User: The target is a UPF0758 domain-containing protein from Deltaproteobacteria bacterium RBG_13_52_11.

Target sequence: MDTAPGQRWRHPGGKLRELGPKNLSDAELLAILISAGIKGKPAEKIAEEILARFGSFKGMVNQPLKKFLEIKGLGAVKIHRIAAAFEIARRMGGRQ

Starting nanobody, numbered sequentially along the chain: EVQLQASGGGLVQAGGSLRLSCAASRSTFRINTMGWYRQAPGKQRELVASISRGGYTYYPDSVKGRFAISRDNAENTVYLQMNSLKPEDTAVYYCNTTTETGREFWGQGTQVTVSS

Structure prediction before any mutation:
């Protein structure tokens, strides 16, 4: 059994629903943006590698696309989702 | 708050080795990523090595194959083994932790000087 009785989540999306977004780690937030992993590598593992490569969300800013593509499981669609989320955040914080 | 104590720096001849260590104080924050950065005079701070909770490691090409990062989760301690040191590795080395919610904590730094 992968999940104990009474546990409601196995993935970051379920954790978000149960506990709200403020209770998610940065890796879990990225995993939700990535949506799905690849064979043998769940989205949360891809997210951990992104954060280890760049240090933090702040460290991901202005990084060349080439560096993201070096992470296995991170293709154009997933990178575009991350880029869109970061642009939304930039507009919310930098609009004036 | 997480306090970081870094040690192991010093003066070494080119080709030599040093081992850095960094202990993080206990806190209520769950540590996600631990790493080492360095900054030489007149240069930007750069990531040298990082390790995730799951054991994934990253190294830039400049140190890959020469440096090895490891962590002891029971002691909240991260280590950097630096081999085949070059004069260009001379810098202040800073350890860093990032919590699961993106809070960053930095150590005070330790000087590494590699003489030719």
């Amino acid at each position: 059994m992968d999940t104990a009785p009474g546990q409601r989540w196995r993935h970051p999306g379920g954790k978000l629903r149960e506990l709200g977004p403020k209770n998610l780690s940065d890796a879990e937030l990225l995993a939700i943006l990535i949506s799905a992993g690849i064979k043998g590598k769940p989205a949360e593992k891809i997210a951990e590698e992104i954060l280890a490569r760049f240090g933090s969300f702040k460290g991901m800013v202005n990084q060349p696309l080439k560096k993201f593509l070096e992470i296995k499981g991170l293709g154009a669609v997933k990178i575009h989702r991350i880029a869109a989320a970061f642009e939304i955040a930039r507009r919310m914080g930098g609009r004036q | 708050e997480v306090q970081l104590q870094a040690s192991g720096g010093g003066l070494v001849q080119a080709g030599g080795s040093l081992r850095l260590s960094c202990a993080a104080s206990r806190s209520t924050f769950r540590i996600n990523t631990m790493g080492w950065y360095r900054q030489a005079p007149g240069k930007q701070r750069e990531l040298v090595a990082s390790i995730s909770r799951g054991g994934y490691t990253y190294y830039p090409d400049s140190v890959k194959g020469r440096f090895a990062i490891s962590r002891d989760n029971a002691e909240n301690t991260v280590y950097l083994q630096m081999n085949s040191l070059k004069p260009e590795d001379t810098a202040v080395y800073y350890c860093n932790t990032t919590t699961e919610t993106g809070r960053e904590f930095w150590g005070q730094g330790t000087q590494v000087t590699v003489s030719s």

Expert: Every structure and binding outcome discussed here is computed, not measured.

User: What does leucine in place of the binder's Ser52 do?

Expert: Ser52, in CDR2, only grazes target Glu48. The variant is a poorer predicted binder than the start, with no reliable pose. A greasy side chain may be a poor neighbour for that acid.

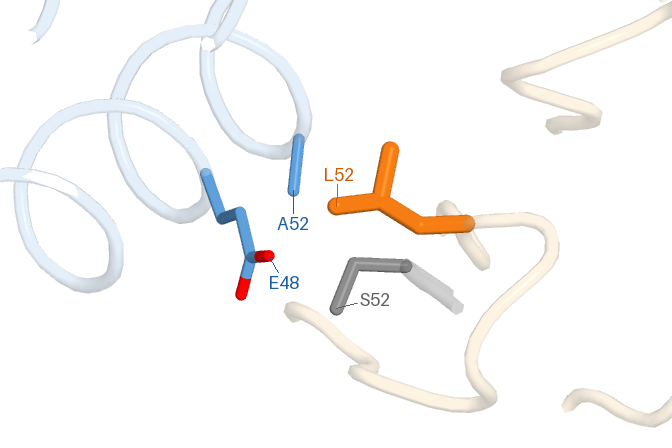
Leucine in place of Ser52 near target Glu48 and Ala52, with the old side chain gray, the new one orange and target residues blue. The close-ups each come from a single predicted structure, whose polar contacts are dashed; the text counts only contacts that most of the models share.

User: What about histidine in place of Tyr58, with glutamine in place of Glu100?

Expert: Tyr58 in CDR2 rests against target Arg53, while Glu100 in CDR3 touches target Ser25 and pairs backbones with Asp26. This variant comes out behind. Its placement is uncertain, and neither replacement can be blamed alone.

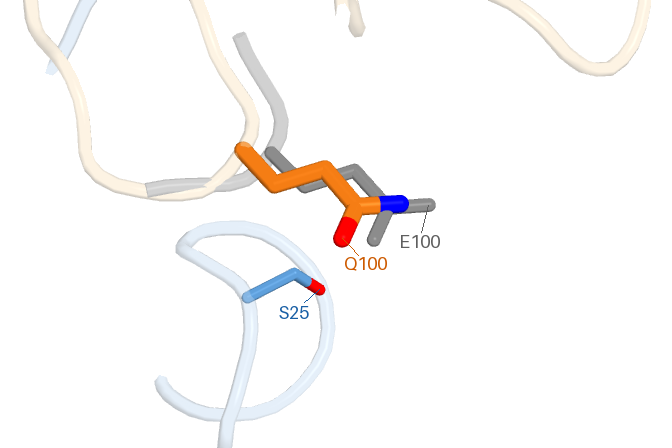
Glutamine in place of Glu100, beside target Ser25.

User: And arginine in place of Ser52?

Expert: The serine offers just its light touch on target Glu48, yet replacing it gives a poorer predicted binder with no settled pose. Despite its complementary charge, arginine may not fit among its present neighbours.

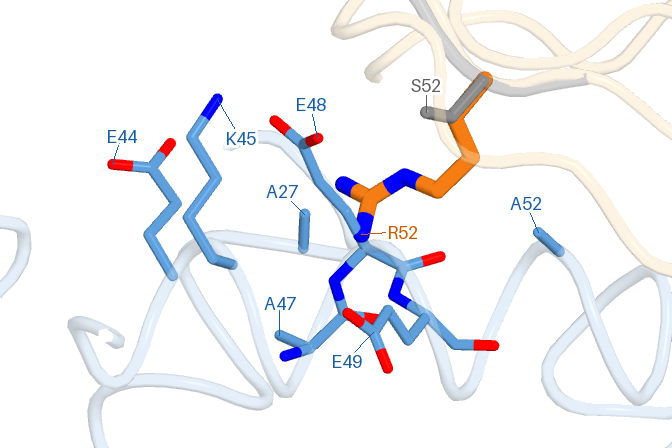
Arginine in place of Ser52, overlaid on the earlier pose near target Glu44, Glu48 and Glu49.

User: Leucine in place of Tyr56, and tyrosine in place of Gly102?

Expert: Tyr56 in CDR2 lies against target Glu49 and Ala52, and the backbone of Gly102 in CDR3 hydrogen-bonds to target Asp26. The pair falls behind in the prediction and cannot be placed reliably. Losing the ring or crowding the loop could be responsible.

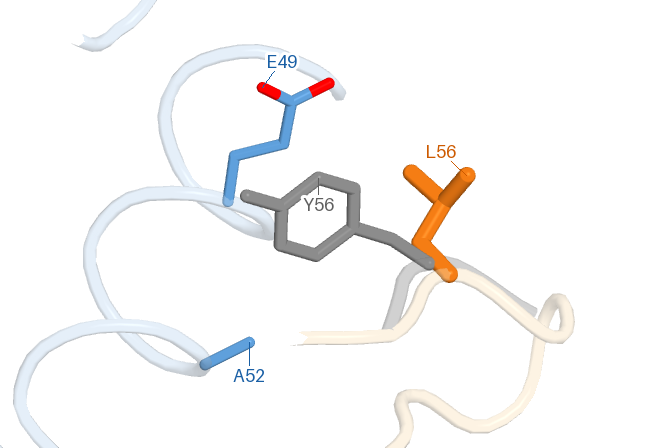
Leucine in place of Tyr56, overlaid on the earlier pose beside target Glu49 and Ala52.

User: Phenylalanine in place of Tyr56, with asparagine in place of Tyr58?

Expert: Together these tyrosines cover Glu49, Ala52 and Arg53 on a target helix. Predicted binding is poorer, and no clear pose emerges. The first tyrosine's hydroxyl or the second's ring may matter.

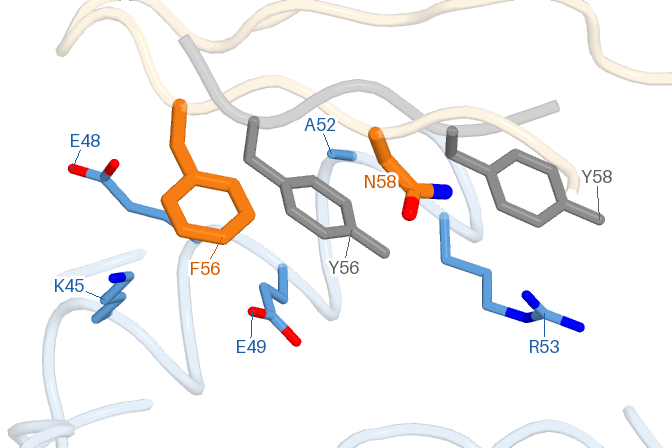
Phenylalanine and asparagine in place of Tyr56 and Tyr58, near target Glu49, Ala52 and Arg53.

User: How does isoleucine in place of Ser50 fare?

Expert: Ser50 in CDR2 hydrogen-bonds to the backbone of target Ala52. Isoleucine comes out behind, without a dependable pose. It cannot make that bond and is probably too bulky so near the helix.

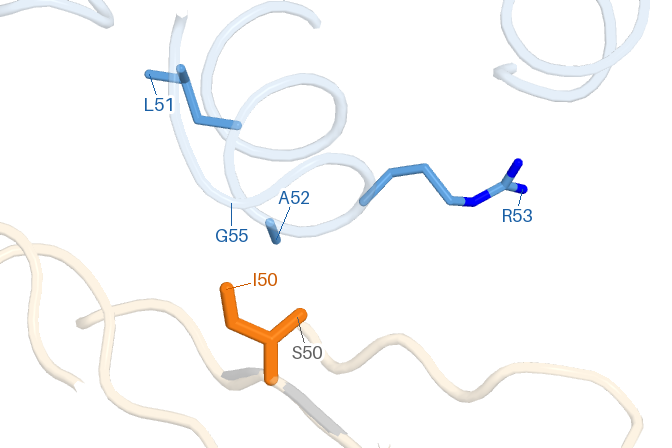
Isoleucine in place of Ser50, overlaid on the earlier pose near target Ala52 and Arg53.

User: Tyrosine in place of Ser50, plus isoleucine in place of Tyr58?

Expert: The old residues hold the target's Ala52 backbone and Arg53. This is also a poorer predicted binder of uncertain placement, so the start remains the working design. Crowding at binder position 50 is again plausible, though not isolated here.

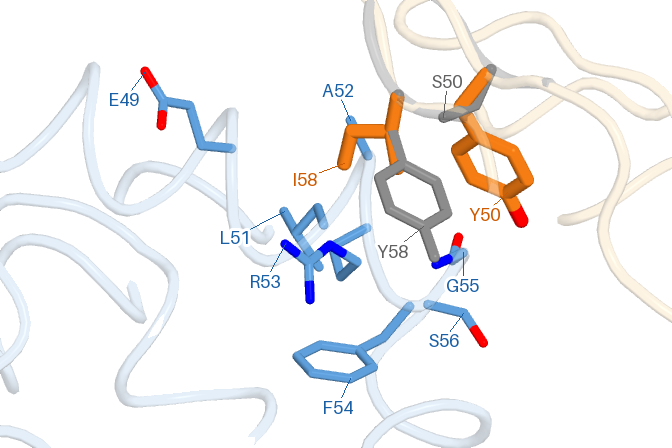
Tyrosine and isoleucine in place of Ser50 and Tyr58, overlaid on the earlier pose near target Ala52 and Arg53.

User: Asparagine in place of Thr33, with arginine in place of Ser52?

Expert: Thr33 in CDR1 just brushes target Ala52, as Ser52 does target Glu48. The variant comes out far ahead in the prediction and becomes the working design.

Arg52 forms a salt bridge with target Glu48 and lies along Glu48, Leu51 and Ala52, while Asn33 lightly touches target Leu51, Ala52 and Gly55. The binder's Tyr58 and Thr98 gain contact with target Ala52 and Ser56, respectively. Arginine's charged tip suits the acid, and its hydrocarbon stem suits the nonpolar patch. Since it did not help alone, Asn33 probably lets it settle there.

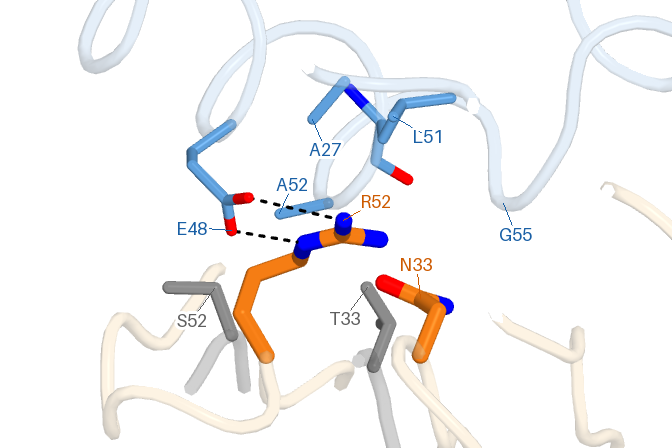
Arginine and asparagine in place of Ser52 and Thr33, near target Glu48, Leu51, Ala52 and Gly55.

User: What about valine in place of Thr98?

Expert: Thr98 in CDR3 hydrogen-bonds to the target's Gly55 backbone and touches its Ser56. Valine makes a better predicted binder and is carried forward. Similar in shape but lacking the hydroxyl, it keeps the Ser56 contact, while binder Asn33 takes over the bond to Gly55. That exchange of partners may explain the gain.

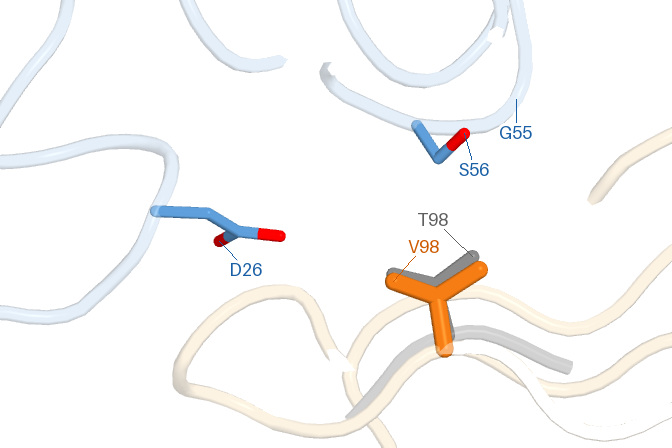
Valine in place of Thr98, near target Asp26, Gly55 and Ser56.

User: And serine back in place of Arg52?

Expert: In the working design, Arg52 forms salt bridges with target Asp26 and Glu48 and covers Leu51 and Ala52. The reversal comes out behind. Serine touches only Glu48, the pose shifts, and binder Asn32 loses a hydrogen bond to target Asp26. New contacts elsewhere apparently cannot replace arginine's reach and charge.

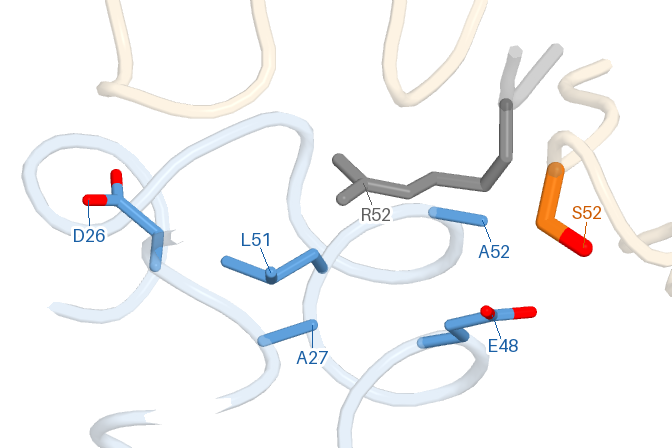
Serine in place of Arg52, near target Asp26, Glu48, Leu51 and Ala52.

User: Serine in place of both Arg52 and Glu100?

Expert: Arg52 bridges the two target acids, and Glu100 pairs backbones with target Asp26. Predicted binding is far poorer. Ser52 hydrogen-bonds to target Glu48 and Ser100 keeps the backbone pairing, but the salt bridges are gone. The steeper drop suggests that Glu100's side chain matters too, though its contacts do not show why.

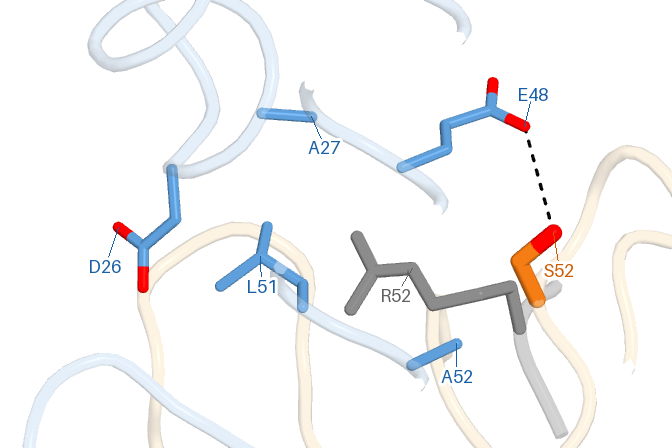
Serine in place of Arg52, with target Asp26, Ala27 and Glu48.

User: Tryptophan in place of Tyr58, and alanine in place of Glu100?

Expert: Tyr58 leans on target Ala52 and Arg53, and Glu100 has its backbone bond to target Asp26. This variant lands far behind in the prediction. Both new residues keep those contacts, and only binder Ser50's packing against target Ala52 disappears, which hardly explains so large a loss.

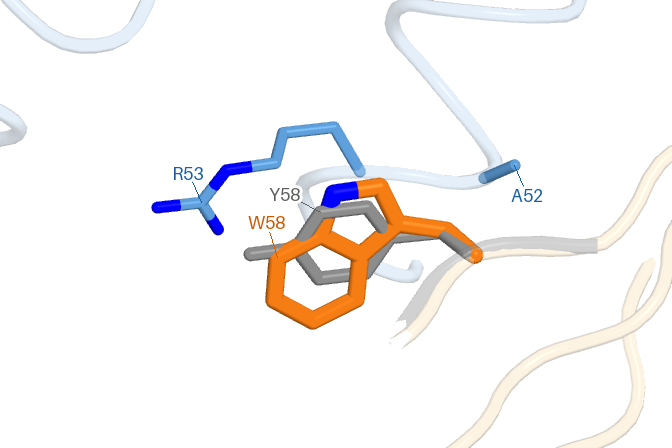
Tryptophan in place of Tyr58, beside target Ala52 and Arg53.

User: Aspartate in place of Tyr56, with tyrosine in place of Glu104?

Expert: Tyr56 covers target Glu49 and Ala52, while Glu104 in CDR3 hydrogen-bonds to target Ser56. The result is a far poorer predicted binder with no trustworthy pose. Repulsion from Glu49, lost packing or a lost hydrogen bond could each contribute.

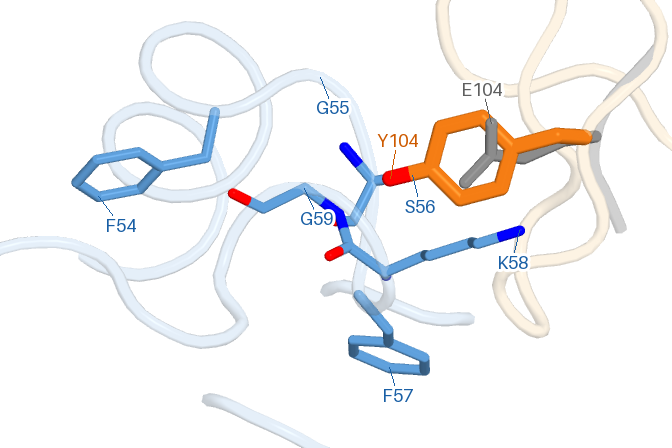
Tyrosine in place of Glu104, overlaid on the earlier pose near target Ser56 and Lys58.

User: Aspartate in place of Tyr58?

Expert: The tyrosine ring sits against target Ala52 and Arg53. Aspartate comes out far behind, its placement unresolved. Although an acid might pair with arginine, this site seems to need a broad packing surface.

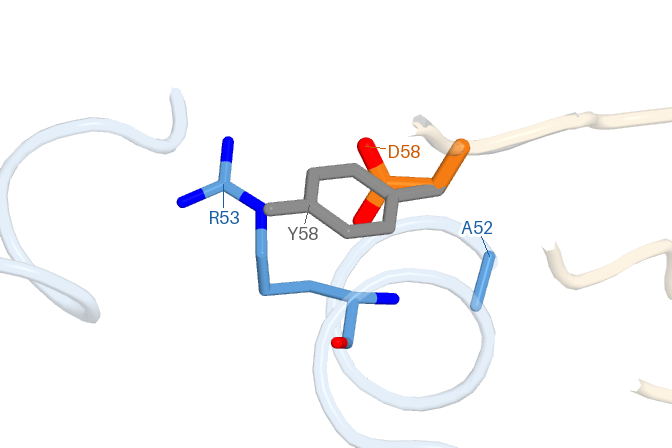
Aspartate in place of Tyr58, overlaid on the earlier pose beside target Ala52 and Arg53.

User: Serine in place of Arg52, and glutamine in place of Arg103?

Expert: Arg52 engages target Asp26 and Glu48, whereas Arg103 in CDR3 has no consistent target contact. The variant is a poorer predicted binder. Gln103 finds no steady partner either, and the pose shifts as Ser52 keeps only Glu48. This resembles the lone reversal, so losing Arg52 probably accounts for it.

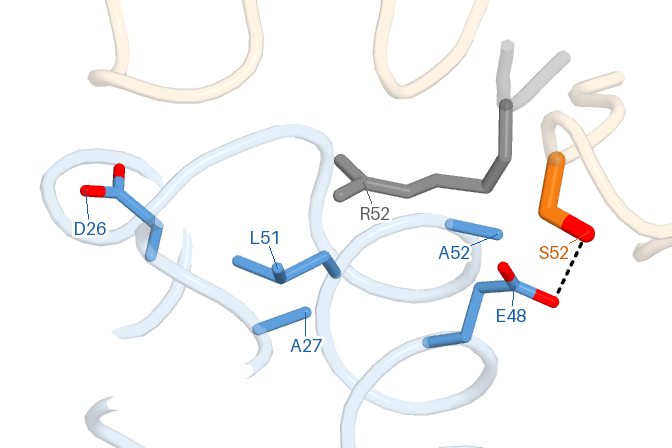
Serine in place of Arg52, shown with target Asp26, Glu48 and Leu51.

User: Tyrosine in place of Arg52, with histidine in place of Tyr58?

Expert: The old pair supplies the salt bridges and covers target Leu51, Ala52 and Arg53. The prediction puts this variant far behind, with no convincing pose. Lost charge and a smaller ring at binder position 58 may both count.

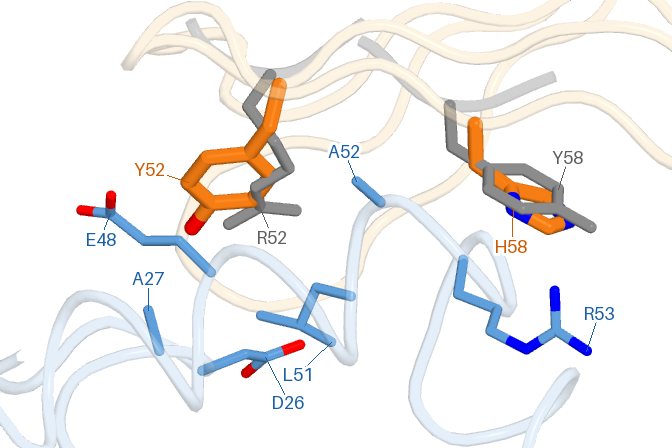
Tyrosine and histidine in place of Arg52 and Tyr58, near target Asp26, Glu48, Ala52 and Arg53.

User: What does glycine in place of Asn33 do?

Expert: Asn33 touches target Gly55 and hydrogen-bonds to its backbone. Glycine comes out behind. It makes no lasting contact, and binder Tyr56 trades target Ala52 for Lys45 and Glu48. Asparagine likely helps hold the binder at the helix end.

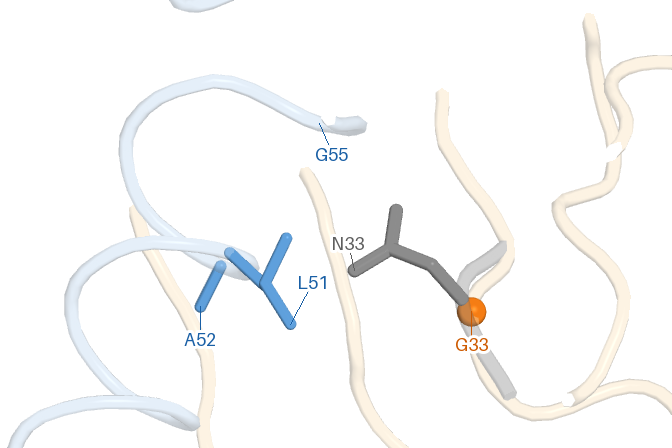
Glycine in place of Asn33, near target Leu51, Ala52 and Gly55.

User: Proline in place of Val98?

Expert: Val98 rests on target Ser56. Proline gives a far poorer predicted binder. It touches target Gly55 instead, and binder Glu100 loses its backbone bond to target Asp26, suggesting that the rigid ring distorts CDR3.

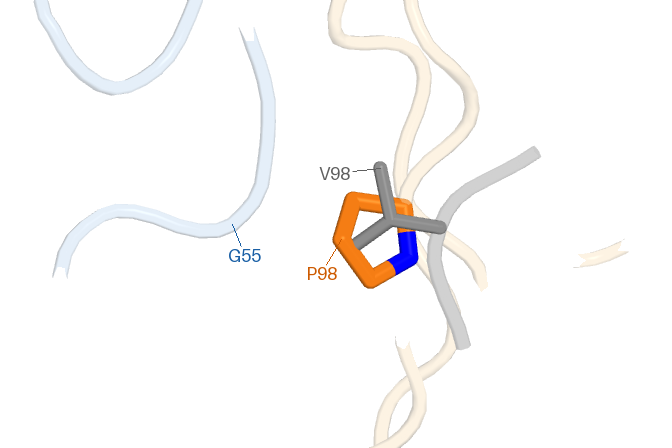
Proline in place of Val98 beside target Gly55, with the old binder overlaid on the new pose.

User: Aspartate in place of Asn32, with tryptophan in place of Tyr58?

Expert: Asn32 in CDR1 hydrogen-bonds to target Asp26, and Tyr58 lies against target Ala52 and Arg53. The variant comes out ahead in the prediction and becomes the working design.

Trp58 keeps both contacts, Asp32 grazes target Ser25, and binder Gly102 regains its bond to target Asp26. However, Arg52 loses its salt bridge to Asp26, and Asn33 its bond to target Gly55. The larger ring may pack better, but neither replacement is isolated. Tryptophan's earlier setback may therefore reflect the accompanying Ala100.

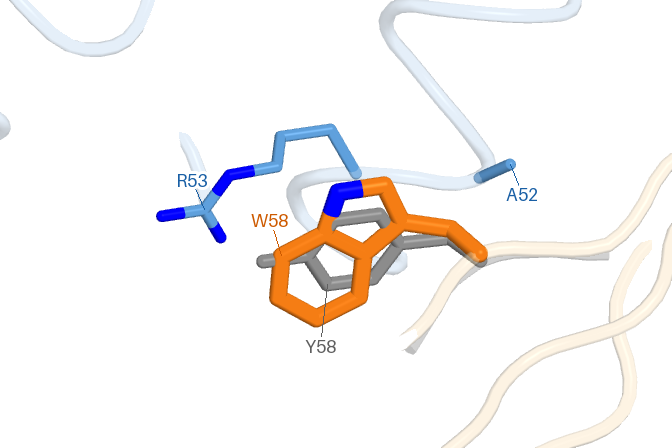
Tryptophan in place of Tyr58, with target Ala52 and Arg53.

User: Which design is best overall?

Expert: That working design, a far better predicted binder than the start, carrying Asp32, Asn33, Arg52, Trp58 and Val98.

Its sequence: EVQLQASGGGLVQAGGSLRLSCAASRSTFRIDNMGWYRQAPGKQRELVASIRRGGYTWYPDSVKGRFAISRDNAENTVYLQMNSLKPEDTAVYYCNTVTETGREFWGQGTQVTVSS

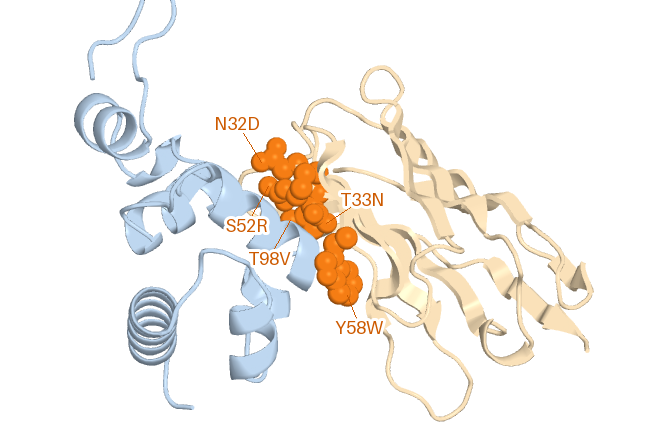
The final complex, with the target pale blue, the binder pale orange and side chains that differ from the start as orange spheres.

User: What does this target want from a binder?

Expert: The predictions favor covering the target's helix from Glu48 to Arg53, the following Gly55 and Ser56, and the patch at Ser25 and Asp26.

Against the helix, they favor binder Arg52 for its salt bridge and long stem, accompanied by Asn33, along with a small hydrogen-bonding Ser50 and aromatic rings at 56 and 58. In CDR3, they favor compact, nonpolar Val98 and keeping Glu100, Gly102 and Glu104, which hydrogen-bond to target Asp26 or Ser56. Evidence for those three and Tyr56 is weaker, since none is changed alone.

On the binder, the predictions argue against bulk at 50, glycine at 33, aspartate at 58, proline at 98, and giving up Arg52 once Asn33 is present.